A phenylalanine on one of the target's helices lay at the heart of this site, with a tyrosine and a leucine beside it and polar loops and strands nearby. The target was a bacterial nucleotidyltransferase domain-containing protein, and the binder was a 125-residue nanobody. All structures and effects here came from computation, with none tested by experiment.

Target sequence: MIKGISEKEEKIIKNILAKYPYDFYAYGSRVKGDFTRASDLDILLMSDGEILQSDIEKIKNEFNESKVPYRVNISRRDKMEDYFFKLIEADLVKV

Starting nanobody: QVQLVESGGGSVQAGGSLRLSCAASGSTSGLLMVGWFRQAPGKEREGVAALKASDGTTYYANSVKGRFTVSLDNAKNTVYLQMNSLKPEDTALYYCAARFNIVDRLGLSYEETYWGQGTQVTVSA

Modelled complex:
């Protein structure tokens, strides 16, 4: 469960992310640690296919123009070393 | 550019403690995650612990949970790994690594990982 996200915010987040052919996972303080209302929402993007950096920029812009009041950070699984990923893998929450 | 220098390795008896340090030189702007990794002879490199810079969230390999603690001192640009209740199985070359969000001259962002050279930890029975 992603902590500190209103029902309205969750709907916005899911609607934006659903436009893209990727799997999105939350991690960081909103999943595991001590978060604040101002904490970033950290998302790891995964895909069996090609990940387009232009899509990531579009997603970031859509969040910036939305009513979601915190920053949404997007990292790519295909750019993260396996040994870093294995450390966070068990705590990922699908969005 | 960032350089990472590990220190604090050495030899201890089983049940002992060591504290590893990883000092960063250069700009730490854009730091995303910092972690400790290890490689024993004849084995693959594995993650030990990591800390997410923006919010302090920590992650641990199951084999070290409850014994190791990762922490970050922002004032000193130094990450620590406190290793307690050491076992012979913890013997390895320990590496510090840090992932950064880098913004180039054209304003394009990408992620990059920097590695230290490693510090040896040896735990005798």

Numbering runs sequentially along each chain and follows no antibody scheme. At the start, the binder's M33, F37, A97 and R99 surrounded that phenylalanine, target F84, while CDR2 lay along the target's Y27–K32 loop. Every swap was made in the binder and compared with the parent sequence, the best design up to that point.

The first design made E111Q in CDR3, where the glutamate had hydrogen-bonded to target S75. The predicted verdict was a loss. Glutamine kept the same contacts, so they did not explain the drop.

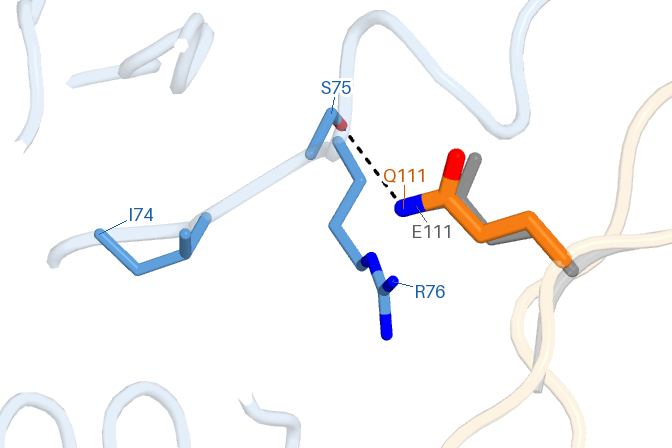
E111Q beside target I74, S75 and R76, with the old side chain gray, the new one orange and target residues blue. Each close-up shows one of several predicted models, with close polar atoms joined by dashes; a bond that most other predictions lack is treated as absent in the text.

Y59F came next, with E111T. Y59, in CDR2, had hydrogen-bonded to the backbone of target G28 and rested against K32, L87 and I88, while E111 had held S75. Against the parent sequence, the variant was predicted to bind far more weakly. No reliable pose emerged. Phenylalanine lacks the hydroxyl that could reach G28, a plausible cost, though E111T may also have contributed.

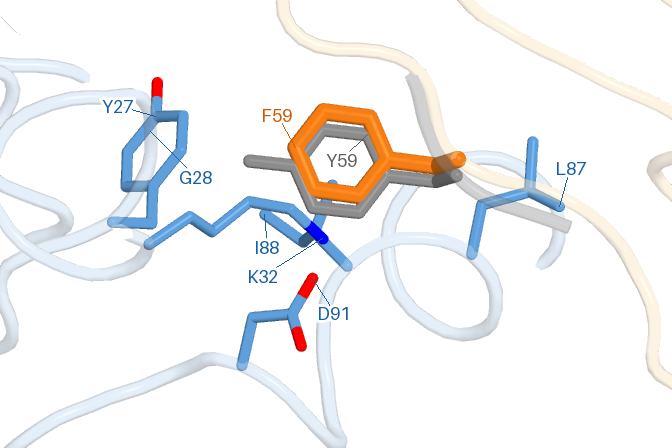
Y59F among target G28, K32, L87 and I88.

Another design combined D55Q, T57L and R99S. In CDR2, D55 and T57 had both hydrogen-bonded to target S29. In CDR3, R99 had bonded to the backbone of target K79, lain against M80 and F84, and formed a salt bridge with E81. In the model, this looked like a large step backward. The binder could not be placed with confidence, perhaps because two regions were disturbed at once.

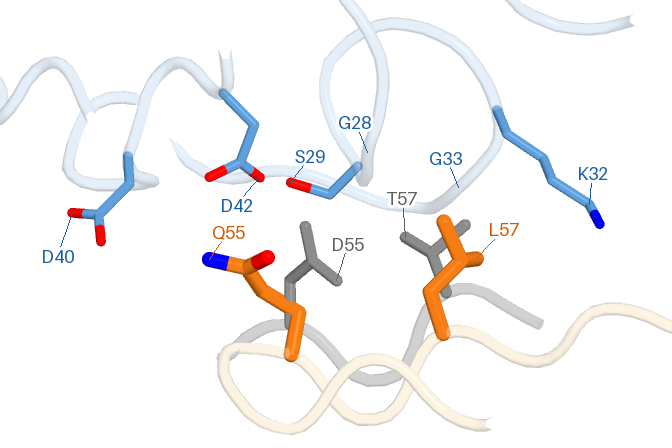
T57L and D55Q near target G28, S29, K32 and D42.

T57R alone replaced the threonine that had touched target G28 and K32 and bonded to the S29 backbone. Its predicted effect was weaker binding. Arginine gained a salt bridge with target D91 but gave up the S29 bond, and binder T58 and Y59 lost their hold on K32. A short polar side chain seemed to fit this loop better.

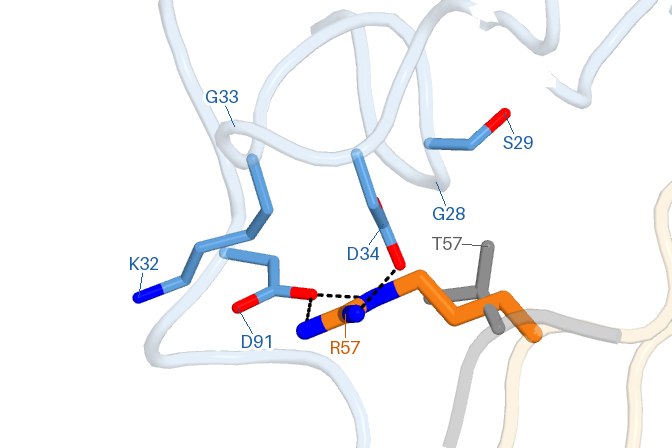
T57R with target G28, S29, K32 and D91.

D55L and Y59R together changed the residues bonded to target S29 and G28. Per the model, they probably lowered affinity. The pose shifted: L55 only grazed the loop, R59 moved to target Y83 and K86, and binder K52 left Y27 and G28. Those hydrogen bonds may have helped keep CDR2 in register.

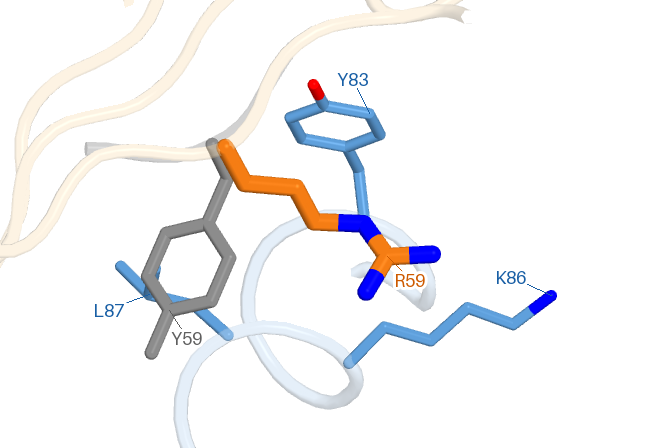
Y59R near target Y83, K86 and L87, with the old binder laid onto the new pose.

G35Y and Y59K replaced a CDR1 glycine that had scarcely reached target F84 and the tyrosine bonded to G28. The computed verdict was a heavy loss. No dependable pose was found. Crowding near F84 and removal of the Y59 ring were both possible causes.

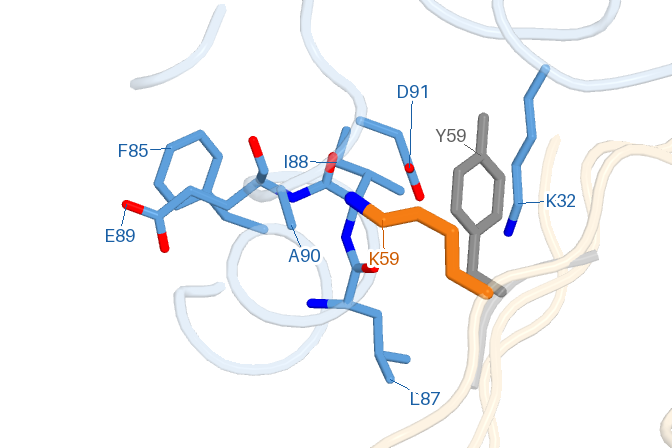
Y59K, laid onto the earlier design's pose, near target K32, L87, I88 and D91.

R99F exchanged the arginine that had spanned target K79, M80, E81 and F84. Variant and parent sequence were predicted to bind about equally. The ring lay against K79, M80 and F84, and binder M33 reached target I88. Nonpolar packing apparently made up for the lost salt bridge and hydrogen bonds.

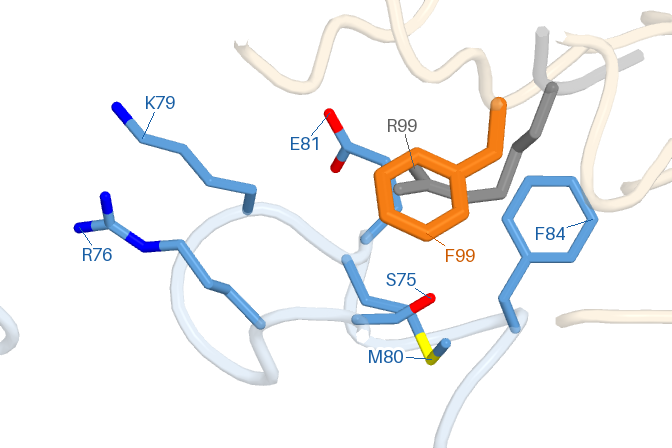
R99F among target K79, M80, E81 and F84.

R99Y put a different ring in place of that arginine. As modelled, it looked like a wash. Tyrosine touched target M80 and F84 but made no hydrogen bond, again suggesting that packing could stand in for charge here.

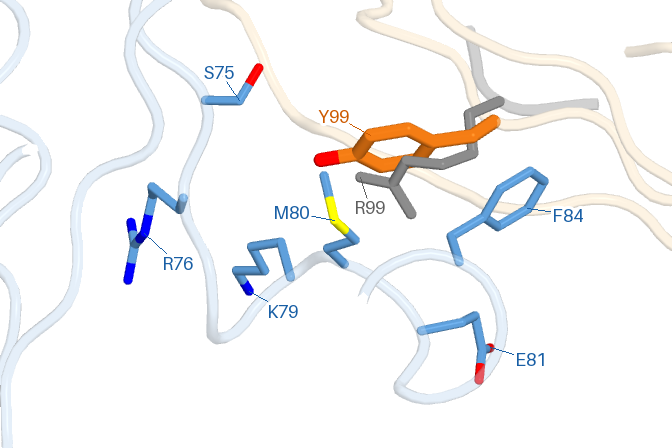
R99Y among target K79, M80, E81 and F84.

K52I, in CDR2, removed a lysine that had touched target Y27 and G28 and formed a salt bridge with D42. The predicted effect was stronger binding, and this became the parent sequence. Isoleucine kept only the Y27 contact. A compact hydrophobic group may have suited that ring better than a lysine, whose charge is costly to strip of water.

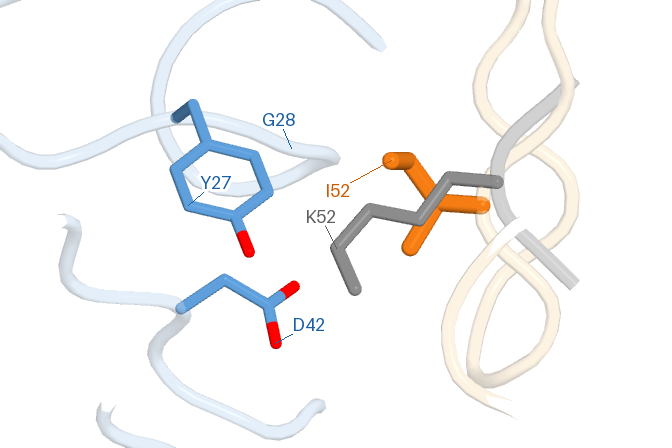
K52I beside target Y27, G28 and D42.

V34I was paired with T113K. V34, in CDR1, had only brushed target F84, and T113, in CDR3, had hydrogen-bonded to E81. Per the model, affinity probably fell sharply. I34 remained peripheral. K113 formed a salt bridge with E81, but binder R99 lost its own, and E111 lost contacts with target S75 and R76. The longer side chain may have unsettled CDR3, though it was not tested alone.

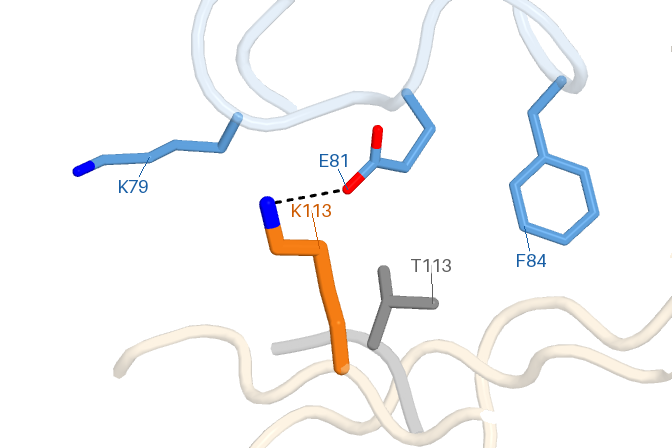
T113K near target K79, E81 and F84.

The next design joined the reversion I52K to R99I and E111L. I52 had touched target Y27, R99 had bridged to E81, and E111 by then bonded to the R76 backbone. The verdict, as predicted, was a loss. K52 regained target D42, I99 touched M80 and F84, and L111 touched K79 and M80, but CDR3 shed several polar bonds. Undoing K52I could by itself have explained the decline.

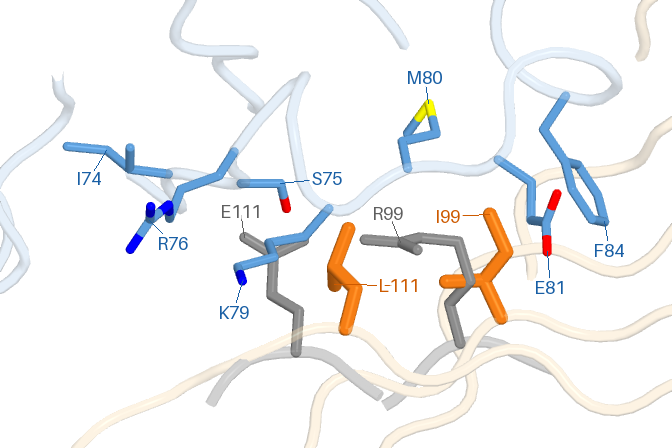
E111L and R99I near target R76, K79, M80, E81 and F84.

R99F was then tried with I52 in place, again removing the links to target K79 and E81. It was predicted to bind about as well as the parent sequence. The ring covered K79, M80 and F84 while binder T113 lost its bond to E81, apparently the same even trade as before.

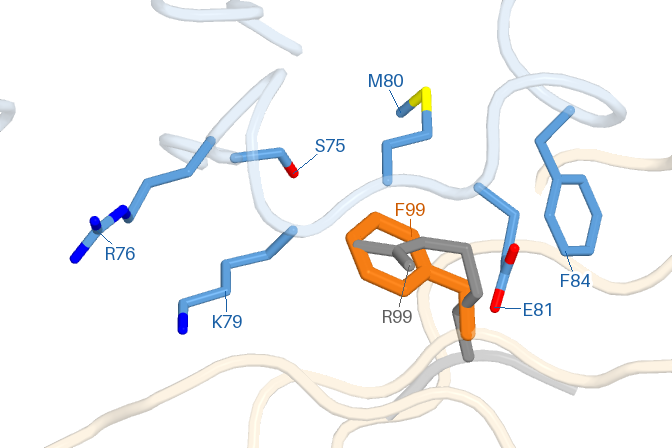
R99F beside target K79, M80, E81 and F84.

R99F, N101D and E111Q then came together in CDR3. R99 had held target E81, N101 had made no steady contact, and E111 had bonded to the R76 backbone. The modelled result looked like an improvement, and all three were carried forward. D101 formed a salt bridge with target K60, F99 extended to S75, and Q111 bonded to the backbones of both I74 and R76, as an amide that donates and accepts hydrogen bonds can. Alone, R99F had been neutral and E111Q unfavorable in an earlier parent, so the gain may have come from N101D or from the combination.

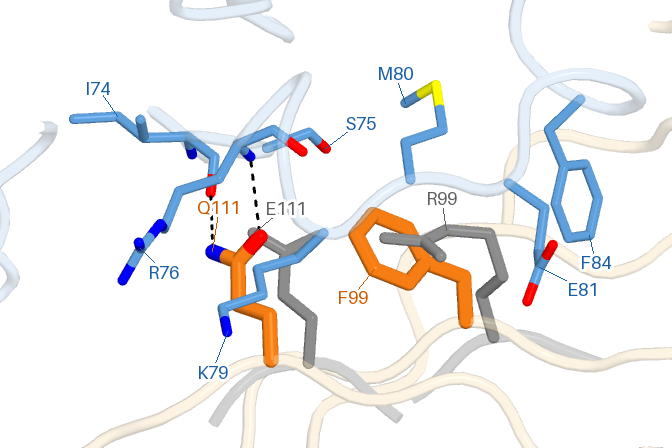
R99F and E111Q along target I74, S75, R76, K79 and M80.

D55G was combined with Y110N. D55 had bonded to target S29 while sitting near the like-charged D42, and Y110, in CDR3, had scarcely touched Q53. The computed effect was stronger binding, and both swaps entered the parent sequence. G55 barely met S29, binder S54 switched its hydrogen bond from target D42 to D40, and N110 bonded to K79. Relief of charge repulsion and the new bond were both plausible reasons, though earlier designs lacking D55 had fared poorly with other swaps.

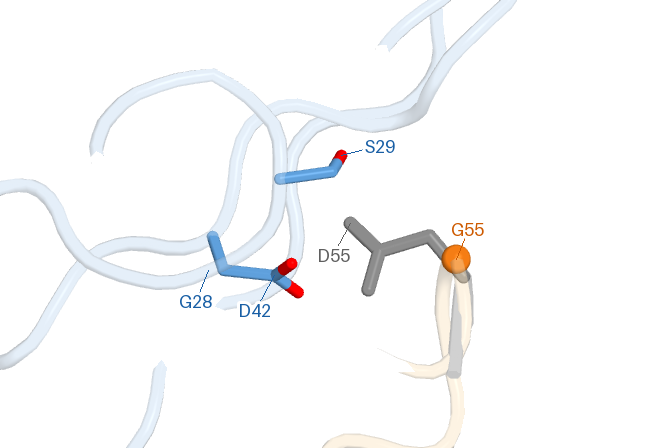
D55G near target G28, S29 and D42.

A97I enlarged a CDR3 alanine that had rested on target F84. Per the model, it probably left affinity about unchanged. Isoleucine reached E81 and Y83 as well, but framework F37 lost target F84 and W115 lost Y83. The extra bulk seemed merely to take over its neighbors' contacts.

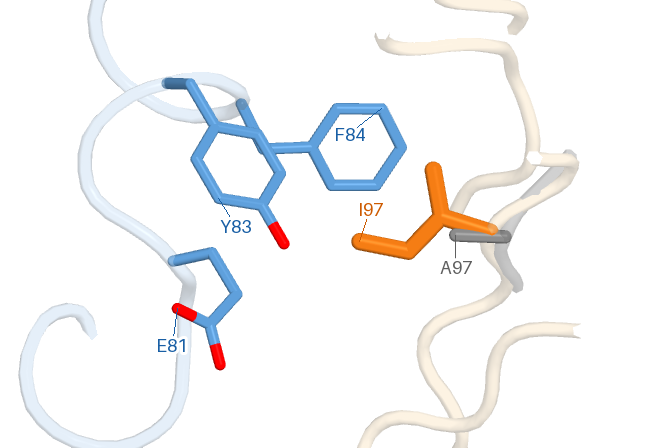
A97I against target E81, Y83 and F84.

I52W and S54N changed the CDR2 residues touching target Y27 and D40. The computed verdict was a large loss. Tryptophan left Y27 and bonded to D42, while asparagine lost the D40 hydrogen bond. Larger side chains may not have fitted this corner, but their effects could not be separated.

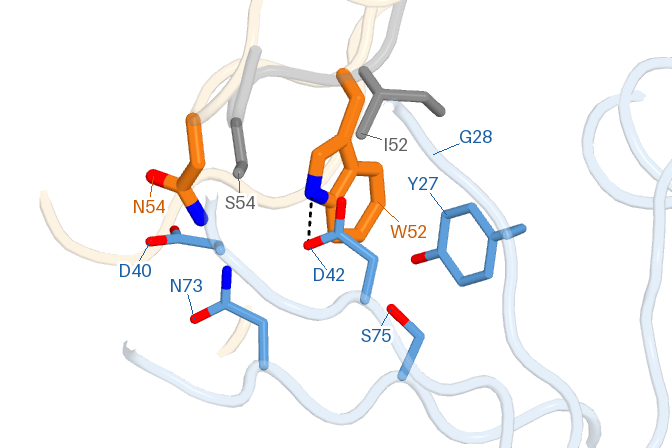
I52W and S54N near target Y27, D40, D42 and N73.

Y59P removed the tyrosine that had bonded to target G28 and touched K32, L87, I88 and D91. The variant was predicted to bind more weakly than the parent sequence. Proline reached only L87, and binder T57 lost target G28 and S29. Tyrosine probably tied the target's loop to its helix, consistent with the decline of every design that replaced it.

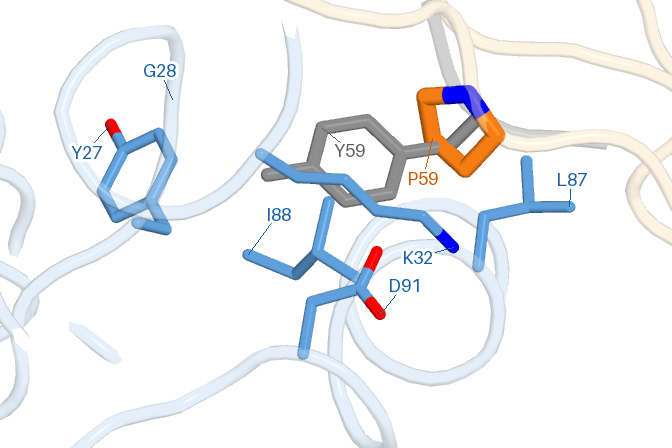
Y59P among target G28, K32, L87, I88 and D91.

F99Y and T113R replaced the ring lying on target S75, K79 and M80 and the threonine touching E81. In the prediction, the pair looked like a step backward. Y99 touched only F84, while R113 formed a salt bridge with E81. That bridge evidently did not offset the lost packing, although neither swap was isolated in this parent.

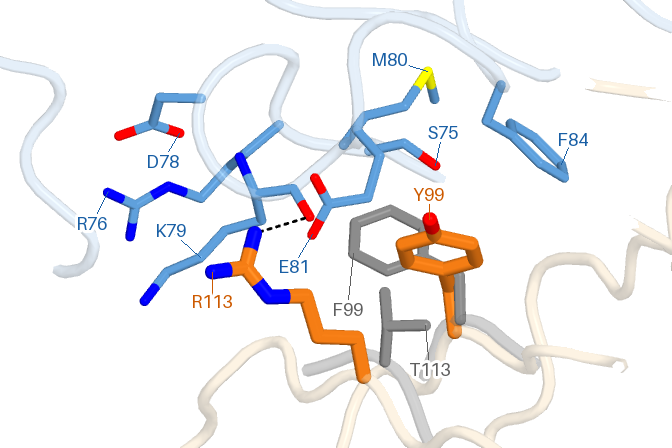
F99Y and T113R near target S75, K79, M80, E81 and F84.

The best design overall carried K52I, D55G, R99F, N101D, Y110N and E111Q. It was predicted to bind far better than the starting nanobody, with a confidently modelled interface.

Final sequence: QVQLVESGGGSVQAGGSLRLSCAASGSTSGLLMVGWFRQAPGKEREGVAALIASGGTTYYANSVKGRFTVSLDNAKNTVYLQMNSLKPEDTALYYCAAFFDIVDRLGLSNQETYWGQGTQVTVSA

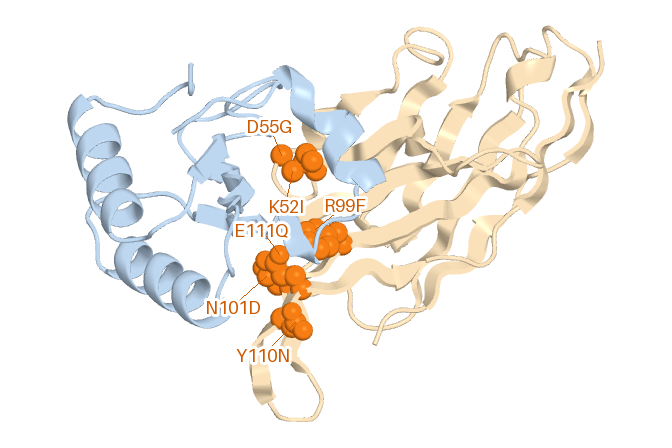
The final complex, with the target pale blue, the binder pale orange and side chains changed from the start as orange spheres.

The predictions favored covering target Y83 and F84 with the binder's M33, F37, R45, A50, A97 and W115, with no benefit from more bulk at 97. In CDR2 they favored tyrosine at 59 for target G28 and the neighboring helix, threonine at 57 for the S29 backbone, and a compact hydrophobic residue at 52 for Y27. Small residues at 54 and 55 appeared to suit the acidic D40 and D42.

In CDR3, position 99 tolerated arginine or an aromatic ring. The favored combination placed phenylalanine there against target K79 and M80, aspartate at 101 opposite K60, and amides at 110 and 111 for K79 and the I74–R76 backbone, though these were supported only in groups. The predictions argued against replacing Y59, enlarging 52 and 54 together, or adding long basic side chains at 57 or 113, where new salt bridges to target D91 or E81 came with weaker modelled binding.